A minibinder against transcription elongation factor GreAB

The starting design is a three-helix minibinder of 69 residues that lies with its third helix across transcription elongation factor GreAB from Bacteroidota. The structures here are modelled, so every effect on binding is a prediction rather than a measurement.

Target sequence: MKPVISNSDYTTLKSLIVNCPQHLKTKEIGQLMDELNKAEVVTDKKLGNDVIKINSLFEAEDMSSKKKWKLMLTLPGEANLKEQKISVFSPLGVALIGFKKGMTIQWALPGGMKKIRIVDVVNE

Starting design: SDEEVEELIKIAEQIKKILEPIKDLDEKQDIIDEVFKKLKKKYSPSLNNVMDNLYAILINKIIDEYLNQ

Modelled complex:
Amino acid sequence: MKPVISNSDYTTLKSLIVNCPQHLKTKEIGQLMDELNKAEVVTDKKLGNDVIKINSLFEAEDMSSKKKWKLMLTLPGEANLKEQKISVFSPLGVALIGFKKGMTIQWALPGGMKKIRIVDVVNE
Amino acid sequence: SDEEVEELIKIAEQIKKILEPIKDLDEKQDIIDEVFKKLKKKYSPSLNNVMDNLYAILINKIIDEYLNQ
């Protein structure tokens, strides 16, 4: 399944990746670039309100533990645990961007894969 | 400059070591926030992209710990 990305987010993410110093390009940044290359790119108006994009507030559920989180997807410098803000460059951020409410994604961790369900998405 | 980028990377690695014995995730974040506040005052805004990427790497680790609890 391929992500659906707005043209403004696509431009922003490409710029951030291009400007990232080579030795700071993590595997997650490589994965994000691969996802952007596969993405369906749409105009901002055509992006559904239930799709995770930069600055989305969303609710996610760990399918095994049933634990839920309210999180915001943000730019790298805005990441903040106390505010529940995760970076677009984080493993979970890369896995979620461009997917919508009701989808389940796999999140790769050192201990194995987790299944995360997107319970709700709030966009302005 | 390349030298300033290497300094910032080294500082980020030192932060990782300082954080290892700390269990409180809020304390880890406070340390990261305080260090990067000082770094942004010390280094040119032209290095903000580098500092933002290093910040995200450090914060991602503590967020991953939180989400796996």
């Amino acid at each position: 399944m391929k992500p659906v990305i707005s043209n403004s987010d696509y431009t922003t993410l490409k710029s951030l990746i291009v400007n990232c110093p080579q030795h700071l390009k993590t595997k997650e940044i490589g994965q994000l670039m691969d996802e952007l290359n596969k993405a369906e790119v749409v105009t901002d108006k055509k992006l559904g309100n239930d799709v995770i994009k930069i600055n989305s507030l969303f609710e996610a559920e760990d399918m095994s533990s049933k634990k839920k989180w309210k999180l915001m997807l943000t730019l790298p410098g805005e990441a903040n645990l106390k505010e529940q803000k995760i970076s677009v460059f984080s493993p979970l951020g890369v896995a979620l961007i461009g997917f919508k409410k009701g989808m389940t994604i796999q999140w790769a961790l050192p201990g194995g894969m987790k299944k995360i369900r997107i319970v709700d998405v709030v966009n302005e | 400059s390349d030298e300033e980028v290497e300094e910032l990377i080294k500082i980020a690695e030192q932060i990782k070591k300082i954080l290892e014995p700390i269990k409180d995730l809020d304390e880890k974040q406070d340390i990261i926030d305080e260090v990067f506040k000082k770094l942004k005052k010390k280094y040119s805004p032209s290095l903000n992209n580098v500092m933002d990427n290093l910040y995200a790497i450090l914060i991602n680790k503590i967020i991953d710990e939180y989400l796996n609890q």

Near the beginning of helix 3, binder Leu54 meets target Leu24, as does Ile9 from helix 1. Midway along, binder Tyr55 hydrogen bonds to the backbone of target Ala79, and at the far end binder Leu67 rests among target Trp69, Leu92 and Trp107. Helix 2 approaches alongside: its Gln29 hydrogen bonds to target Asn80 and the backbone of Leu81 and Lys82, while its Asp30 forms a salt bridge with that lysine. Each new design is built on and compared with the best so far, the working design.

The first design combines p.Asn49Gln and p.Ile63Tyr, and is predicted to weaken binding greatly. Binder Asn49 bonds to the backbone of target Asn19, and Ile63 fits against target Leu81 and Ile86. A longer amide may overshoot and a tyrosine ring may crowd its neighbors, but the variant has no reliable pose to inspect.

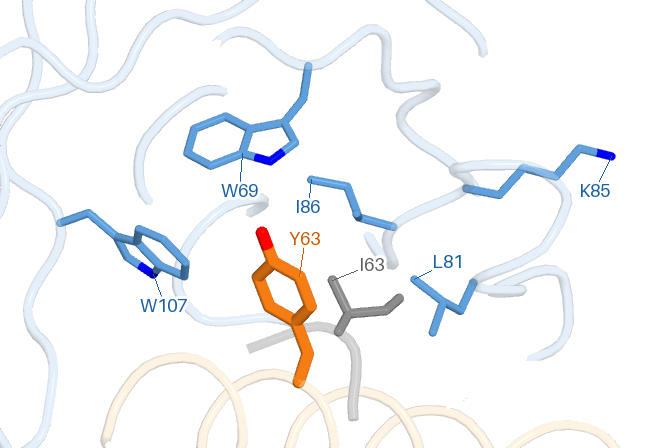
Here p.Ile63Tyr is overlaid on the earlier pose, old side chain gray and new orange, with target Trp69, Leu81, Ile86 and Trp107 in blue. Dashes in these pictures mark polar contacts in a single prediction; the text follows the consensus of the predictions, so the two can differ.

With p.Val50Leu and p.Asn53Phe, predicted binding is essentially unchanged. Both original residues only graze the target, whereas Leu50 reaches target Leu24, and Phe53 covers target Cys20, Leu24 and Phe89. Binder Asn49 loses its hydrogen bond, perhaps offsetting the added packing. Neither edit is kept.

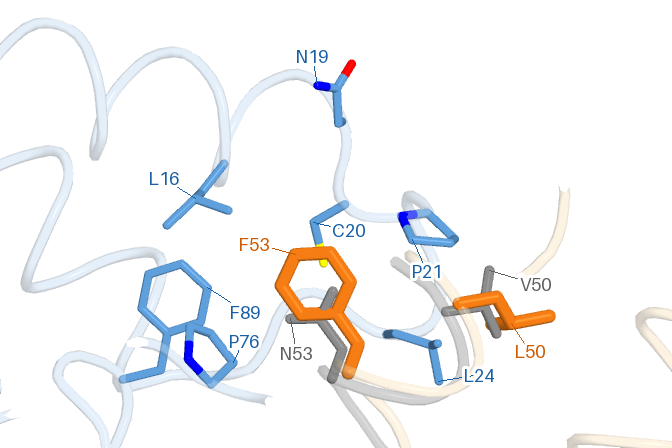
The edits p.Asn53Phe and p.Val50Leu appear beside target Cys20, Pro21, Leu24 and Phe89.

The pair p.Leu25Gln and p.Ile57Thr is predicted to be harmful. In the working design, Leu25 touches target Leu81 and Ile57 touches target Thr26. Glutamine may be too polar a partner for leucine, or threonine too short to maintain the contact at 57; the uncertain placement leaves both possibilities open.

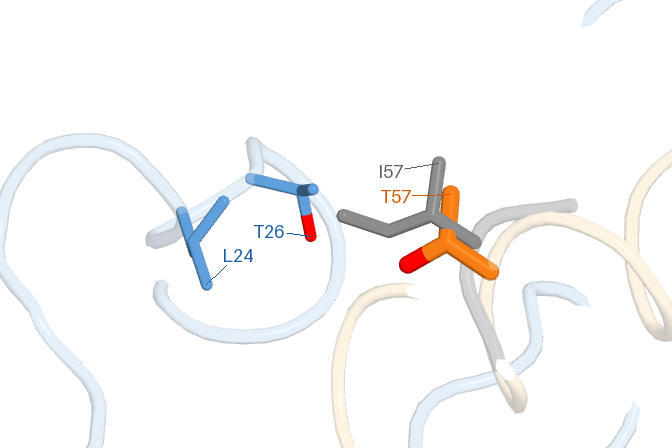
The edit p.Ile57Thr is shown with target Leu24 and Thr26.

Together, p.Asp30Glu and p.Asn60Asp are predicted to be harmless, without a gain. Binder Asp60 stays against target Ser90 and adds hydrogen bonds to the side chain and backbone of target Ser87. However, the salt bridge from position 30 disappears, as does some of binder Gln29's hydrogen bonding. These effects may cancel, and the working design stays.

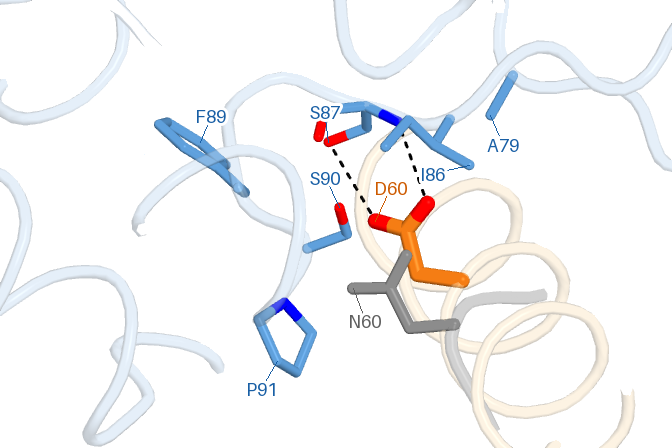
Target Ser87, Phe89, Ser90 and Pro91 are drawn around p.Asn60Asp.

Making p.Ile9Leu and p.Asn53Gly leaves predicted binding about where it was. Binder Leu9 keeps target His23 but lets go of Leu24, which Gly53 only brushes. That the asparagine can go at no apparent cost suggests it contributes little. These edits are also set aside.

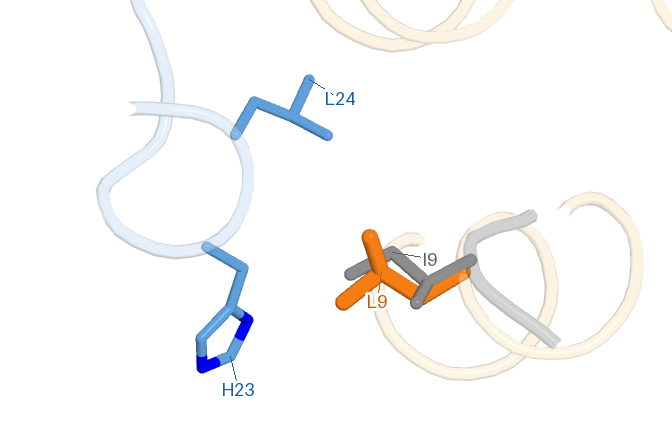
The edit p.Ile9Leu appears with target His23 and Leu24.

Next come p.Ala56Tyr and p.Asn60Arg, which are predicted to weaken binding severely. Binder Ala56 sits against target Pro76, and Asn60 against target Ser90. Both replacements are much larger and could hold helix 3 off the surface, although no dependable pose emerges to confirm this.

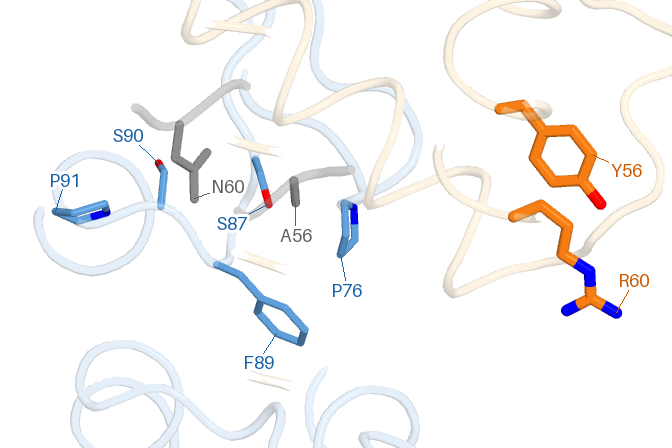
The edits p.Ala56Tyr and p.Asn60Arg are overlaid on the earlier pose near target Pro76, Ser87 and Ser90.

The design carrying p.Gln29Leu and p.Asn68Asp is predicted to bind far more weakly, and its placement is uncertain. A leucine side chain cannot make Gln29's hydrogen bonds to target Asn80, Leu81 and Lys82. Asp68, meanwhile, puts a charge where asparagine lay against target Leu109. Either could be costly.

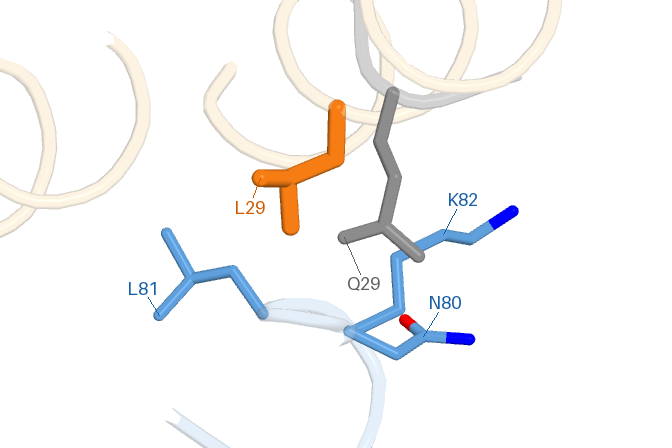
The edit p.Gln29Leu is drawn with target Asn80, Leu81 and Lys82.

Introducing p.Asp26Tyr and p.Leu67Tyr is predicted to weaken binding. The first removes an acid beside target Lys82; the second brings a larger, hydroxyl-bearing ring to target Trp69, Leu92 and Trp107. Lost charge attraction and poor fit are plausible, but the modelled arrangement is too uncertain to say.

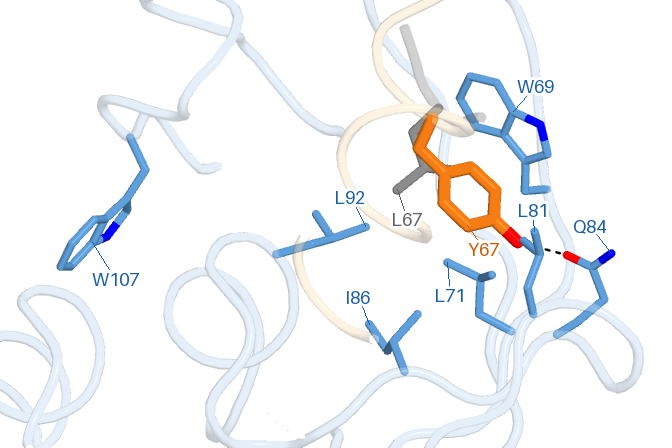
Target Trp69, Leu71, Leu92 and Trp107 are shown with p.Leu67Tyr.

On its own, p.Leu67Ile is predicted to be harmless. Isoleucine retains target Trp69 and Leu92 but loses Trp107, while binder Asn60 and Tyr66 gain hydrogen bonds to target Phe89 and Lys67, respectively. The patch seems to accept another aliphatic residue of this size, though with no advantage, so leucine stays.

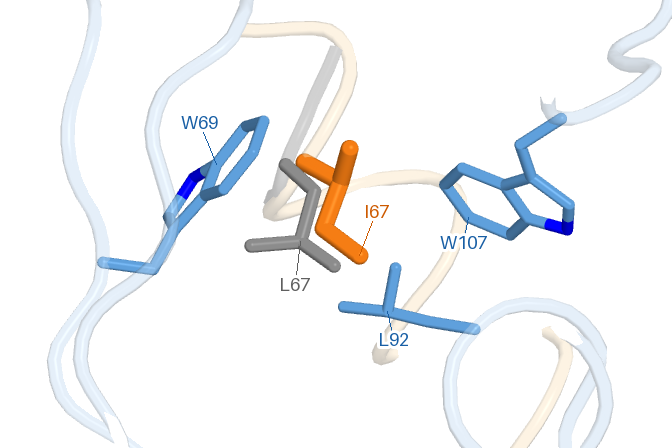
The edit p.Leu67Ile appears beside target Trp69, Leu92 and Trp107.

The combination of p.Gln29Glu and p.Leu54Ile is predicted to strengthen binding. Binder Glu29 gives up the hydrogen bond to target Asn80, keeps those to the backbone of Leu81 and Lys82, and adds a salt bridge to Lys82. Binder Asp26 also gains a backbone hydrogen bond to that lysine, while position 54 still meets target Leu24. A carboxylate can both accept backbone hydrogen bonds and pair with lysine, making it the likelier contributor, though the edits are never separated. Both enter the working design.

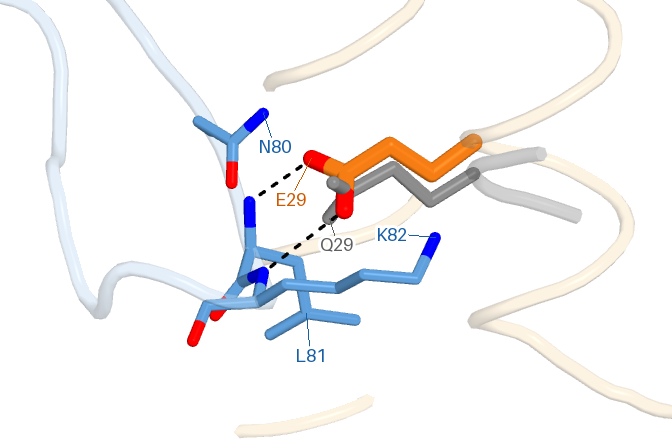
Target Asn80, Leu81 and Lys82 are drawn around p.Gln29Glu.

Adding p.Leu25Lys and p.Ile59Val is predicted to be very harmful, and leaves no trustworthy pose. Lysine places a positive charge where leucine met target Leu81, next in sequence to the positive Lys82. Valine shortens the side chain resting on target Ala79. Both may erode nonpolar packing here.

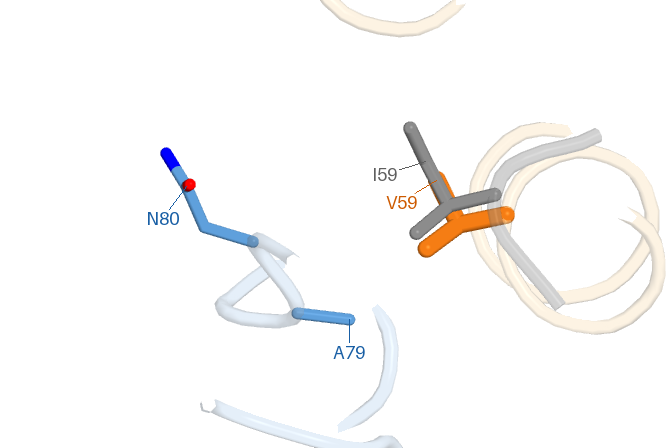
The edit p.Ile59Val is shown with target Ala79 and Asn80.

With p.Ile9Thr and p.Glu29Asp, predicted binding falls sharply. Aspartate retains the charge but is one methylene shorter, perhaps too short to engage both the target backbone and the Lys82 amine. Threonine also offers target His23 less nonpolar surface. The binder cannot be placed reliably, so these remain inferences.

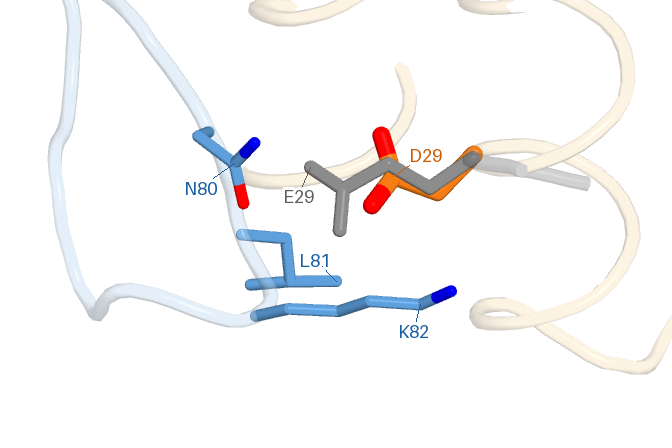
The edit p.Glu29Asp appears with target Asn80, Leu81 and Lys82.

Now tried alone, p.Asn60Asp is predicted to be helpful, and it is carried forward. Both residues lie against target Ser90, so the contacts do not explain the gain. The earlier neutral result may reflect the accompanying edit at binder position 30 or the different background.

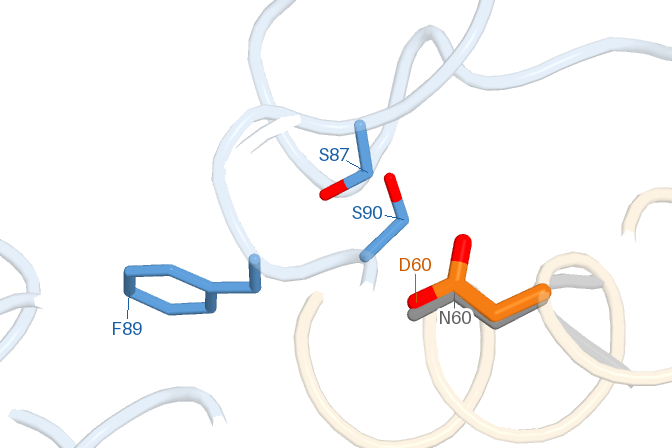
Target Ser87, Phe89 and Ser90 are shown beside p.Asn60Asp.

The edits p.Asp60Val and p.Tyr66Gln are predicted to weaken binding substantially, with no settled pose. Valine replaces the newly favored acid beside target Ser90 with a branched, nonpolar group, and glutamine removes an aromatic ring from target Leu81. Each plausibly mismatches its surroundings.

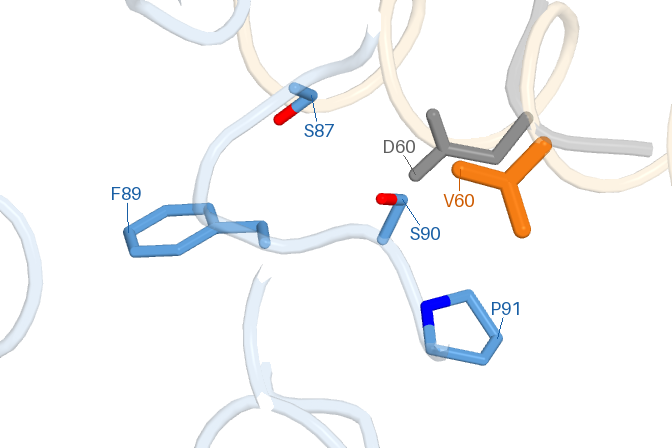
The edit p.Asp60Val is overlaid on the earlier pose with target Ser87, Phe89, Ser90 and Pro91.

Pairing p.Asn53Leu with p.Tyr55Arg is predicted to strengthen binding. Where binder Asn53 touched target Cys20, leucine also reaches Leu24, Pro76 and Phe89, a hydrophobic group that suits it. Binder Arg55 loses tyrosine's contact with target Gly77 but keeps the bond to the Ala79 backbone. The earlier phenylalanine at 53 did not engage Pro76, so leucine's shape may matter, although arginine could share the credit. Both edits are kept.

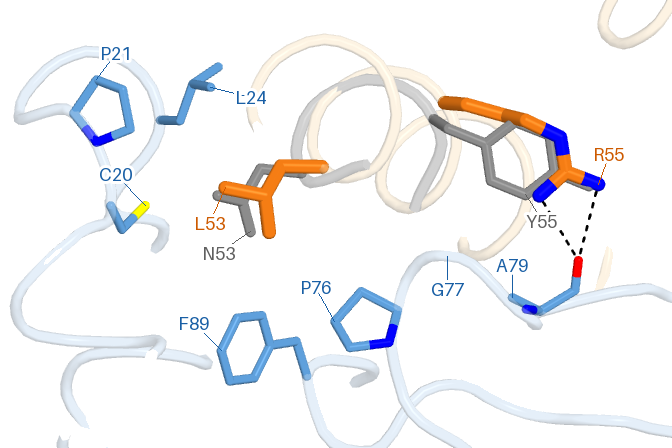
The edits p.Asn53Leu and p.Tyr55Arg appear with target Cys20, Leu24, Pro76, Ala79 and Phe89.

For p.Arg55Ala with p.Ile62Val, the prediction is much weaker binding. Alanine loses the hydrogen bond to target Ala79, whereas position 62 only skims target Leu81 before and after. This points toward position 55, though the disturbance spreads: binder Leu53 leaves target Pro76, and binder Tyr66 leaves target Trp69.

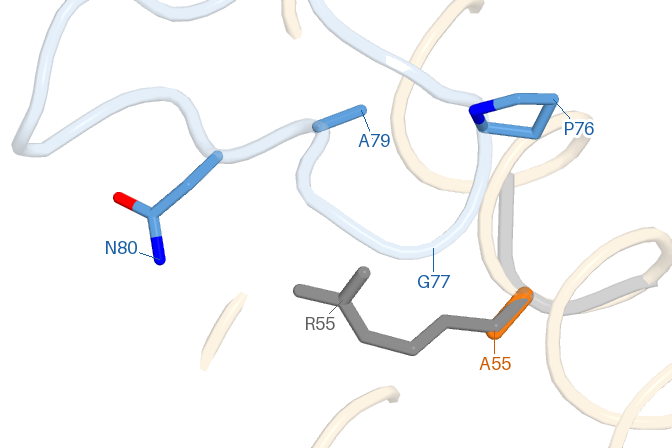
Target Pro76, Gly77, Ala79 and Asn80 are drawn with p.Arg55Ala.

Combining p.Ile59Leu and p.Leu67Asn is predicted to be strongly harmful. Binder Leu59 keeps target Ala79 and adds Leu81, but Asn67 abandons target Trp69 and Trp107. The salt bridge from binder Glu29 also disappears. Uncovering the tryptophans is a likely cost, although Leu59 might itself unsettle helix 2.

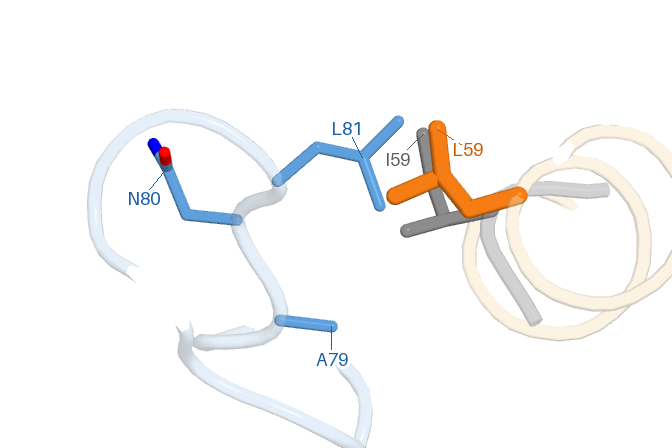
The edit p.Ile59Leu is shown beside target Ala79, Asn80 and Leu81.

The design with p.Val50Leu and p.Leu53Ala is predicted to bind much more weakly. Binder Leu50 gains packing against target Pro21 and Leu24, but Ala53 scarcely reaches Leu24 and loses target Cys20, Pro76 and Phe89. Since Leu50 appeared earlier in a harmless pair, vacating this hydrophobic site is the more probable cause.

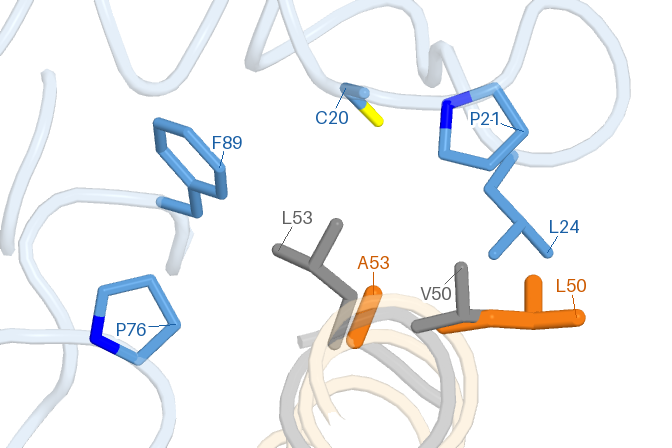
Target Cys20, Pro21, Leu24, Pro76 and Phe89 are drawn around p.Leu53Ala and p.Val50Leu.

Introducing p.Ile57Arg and p.Asp64Glu is predicted to be helpful. Binder Arg57 maintains the contact with target Thr26. Asp64 was almost out of reach of the target, whereas Glu64 lies against target Trp107 and Leu109, probably thanks to its extra methylene. Packing also shifts elsewhere, and neither edit can be credited alone. Both are retained.

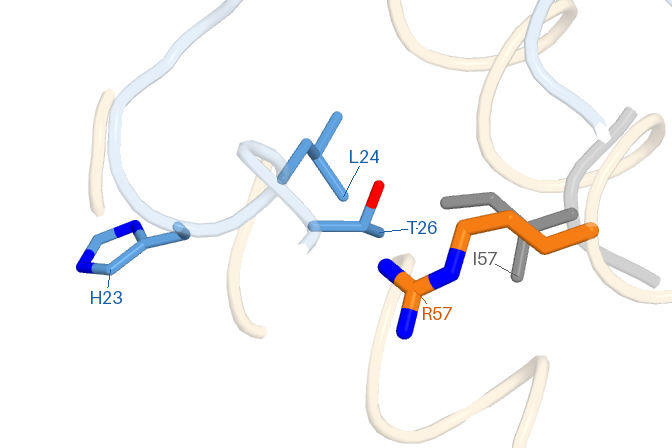
The edit p.Ile57Arg appears with target His23, Leu24 and Thr26.

This last working design is the best overall, with a confidently modelled interface and far stronger predicted binding than the start. It carries p.Gln29Glu, p.Asn53Leu, p.Leu54Ile, p.Tyr55Arg, p.Ile57Arg, p.Asn60Asp and p.Asp64Glu.

Final design: SDEEVEELIKIAEQIKKILEPIKDLDEKEDIIDEVFKKLKKKYSPSLNNVMDLIRARLIDKIIEEYLNQ

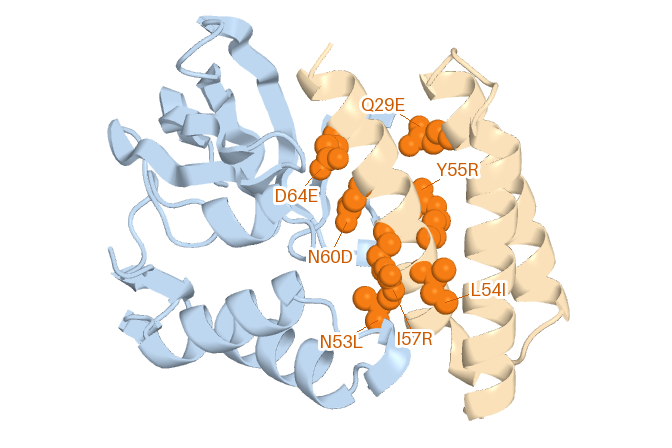
The whole final complex shows the target in pale blue, the binder in pale orange and the changed side chains as orange spheres.

The predictions favor a binder whose third helix covers two hydrophobic patches. Leucine at 53 suits target Cys20, Leu24, Pro76 and Phe89, and leucine or isoleucine at 67 suits the surface around target Trp69. Between them, the favored designs keep nonpolar residues at 59 and 63 and tyrosine at 66 against target Ala79 and Leu81, with alanine at 56 against target Pro76.

Among polar contacts, the predictions favor glutamate at 29, flanked by acids at 26 and 30, around target Lys82, and a long hydrogen bond donor at 55 for the target Ala79 backbone. Aspartate at 60 is the only gain isolated by a single edit; arginine at 57 and glutamate at 64 are favored as a pair. The changes to avoid, all inferred from paired edits, are a shorter or nonpolar residue at 29, alanine at 53 or 55, polar replacements at 25, 66 or 67, valine at 60, and extra bulk at 56, 60 or 63.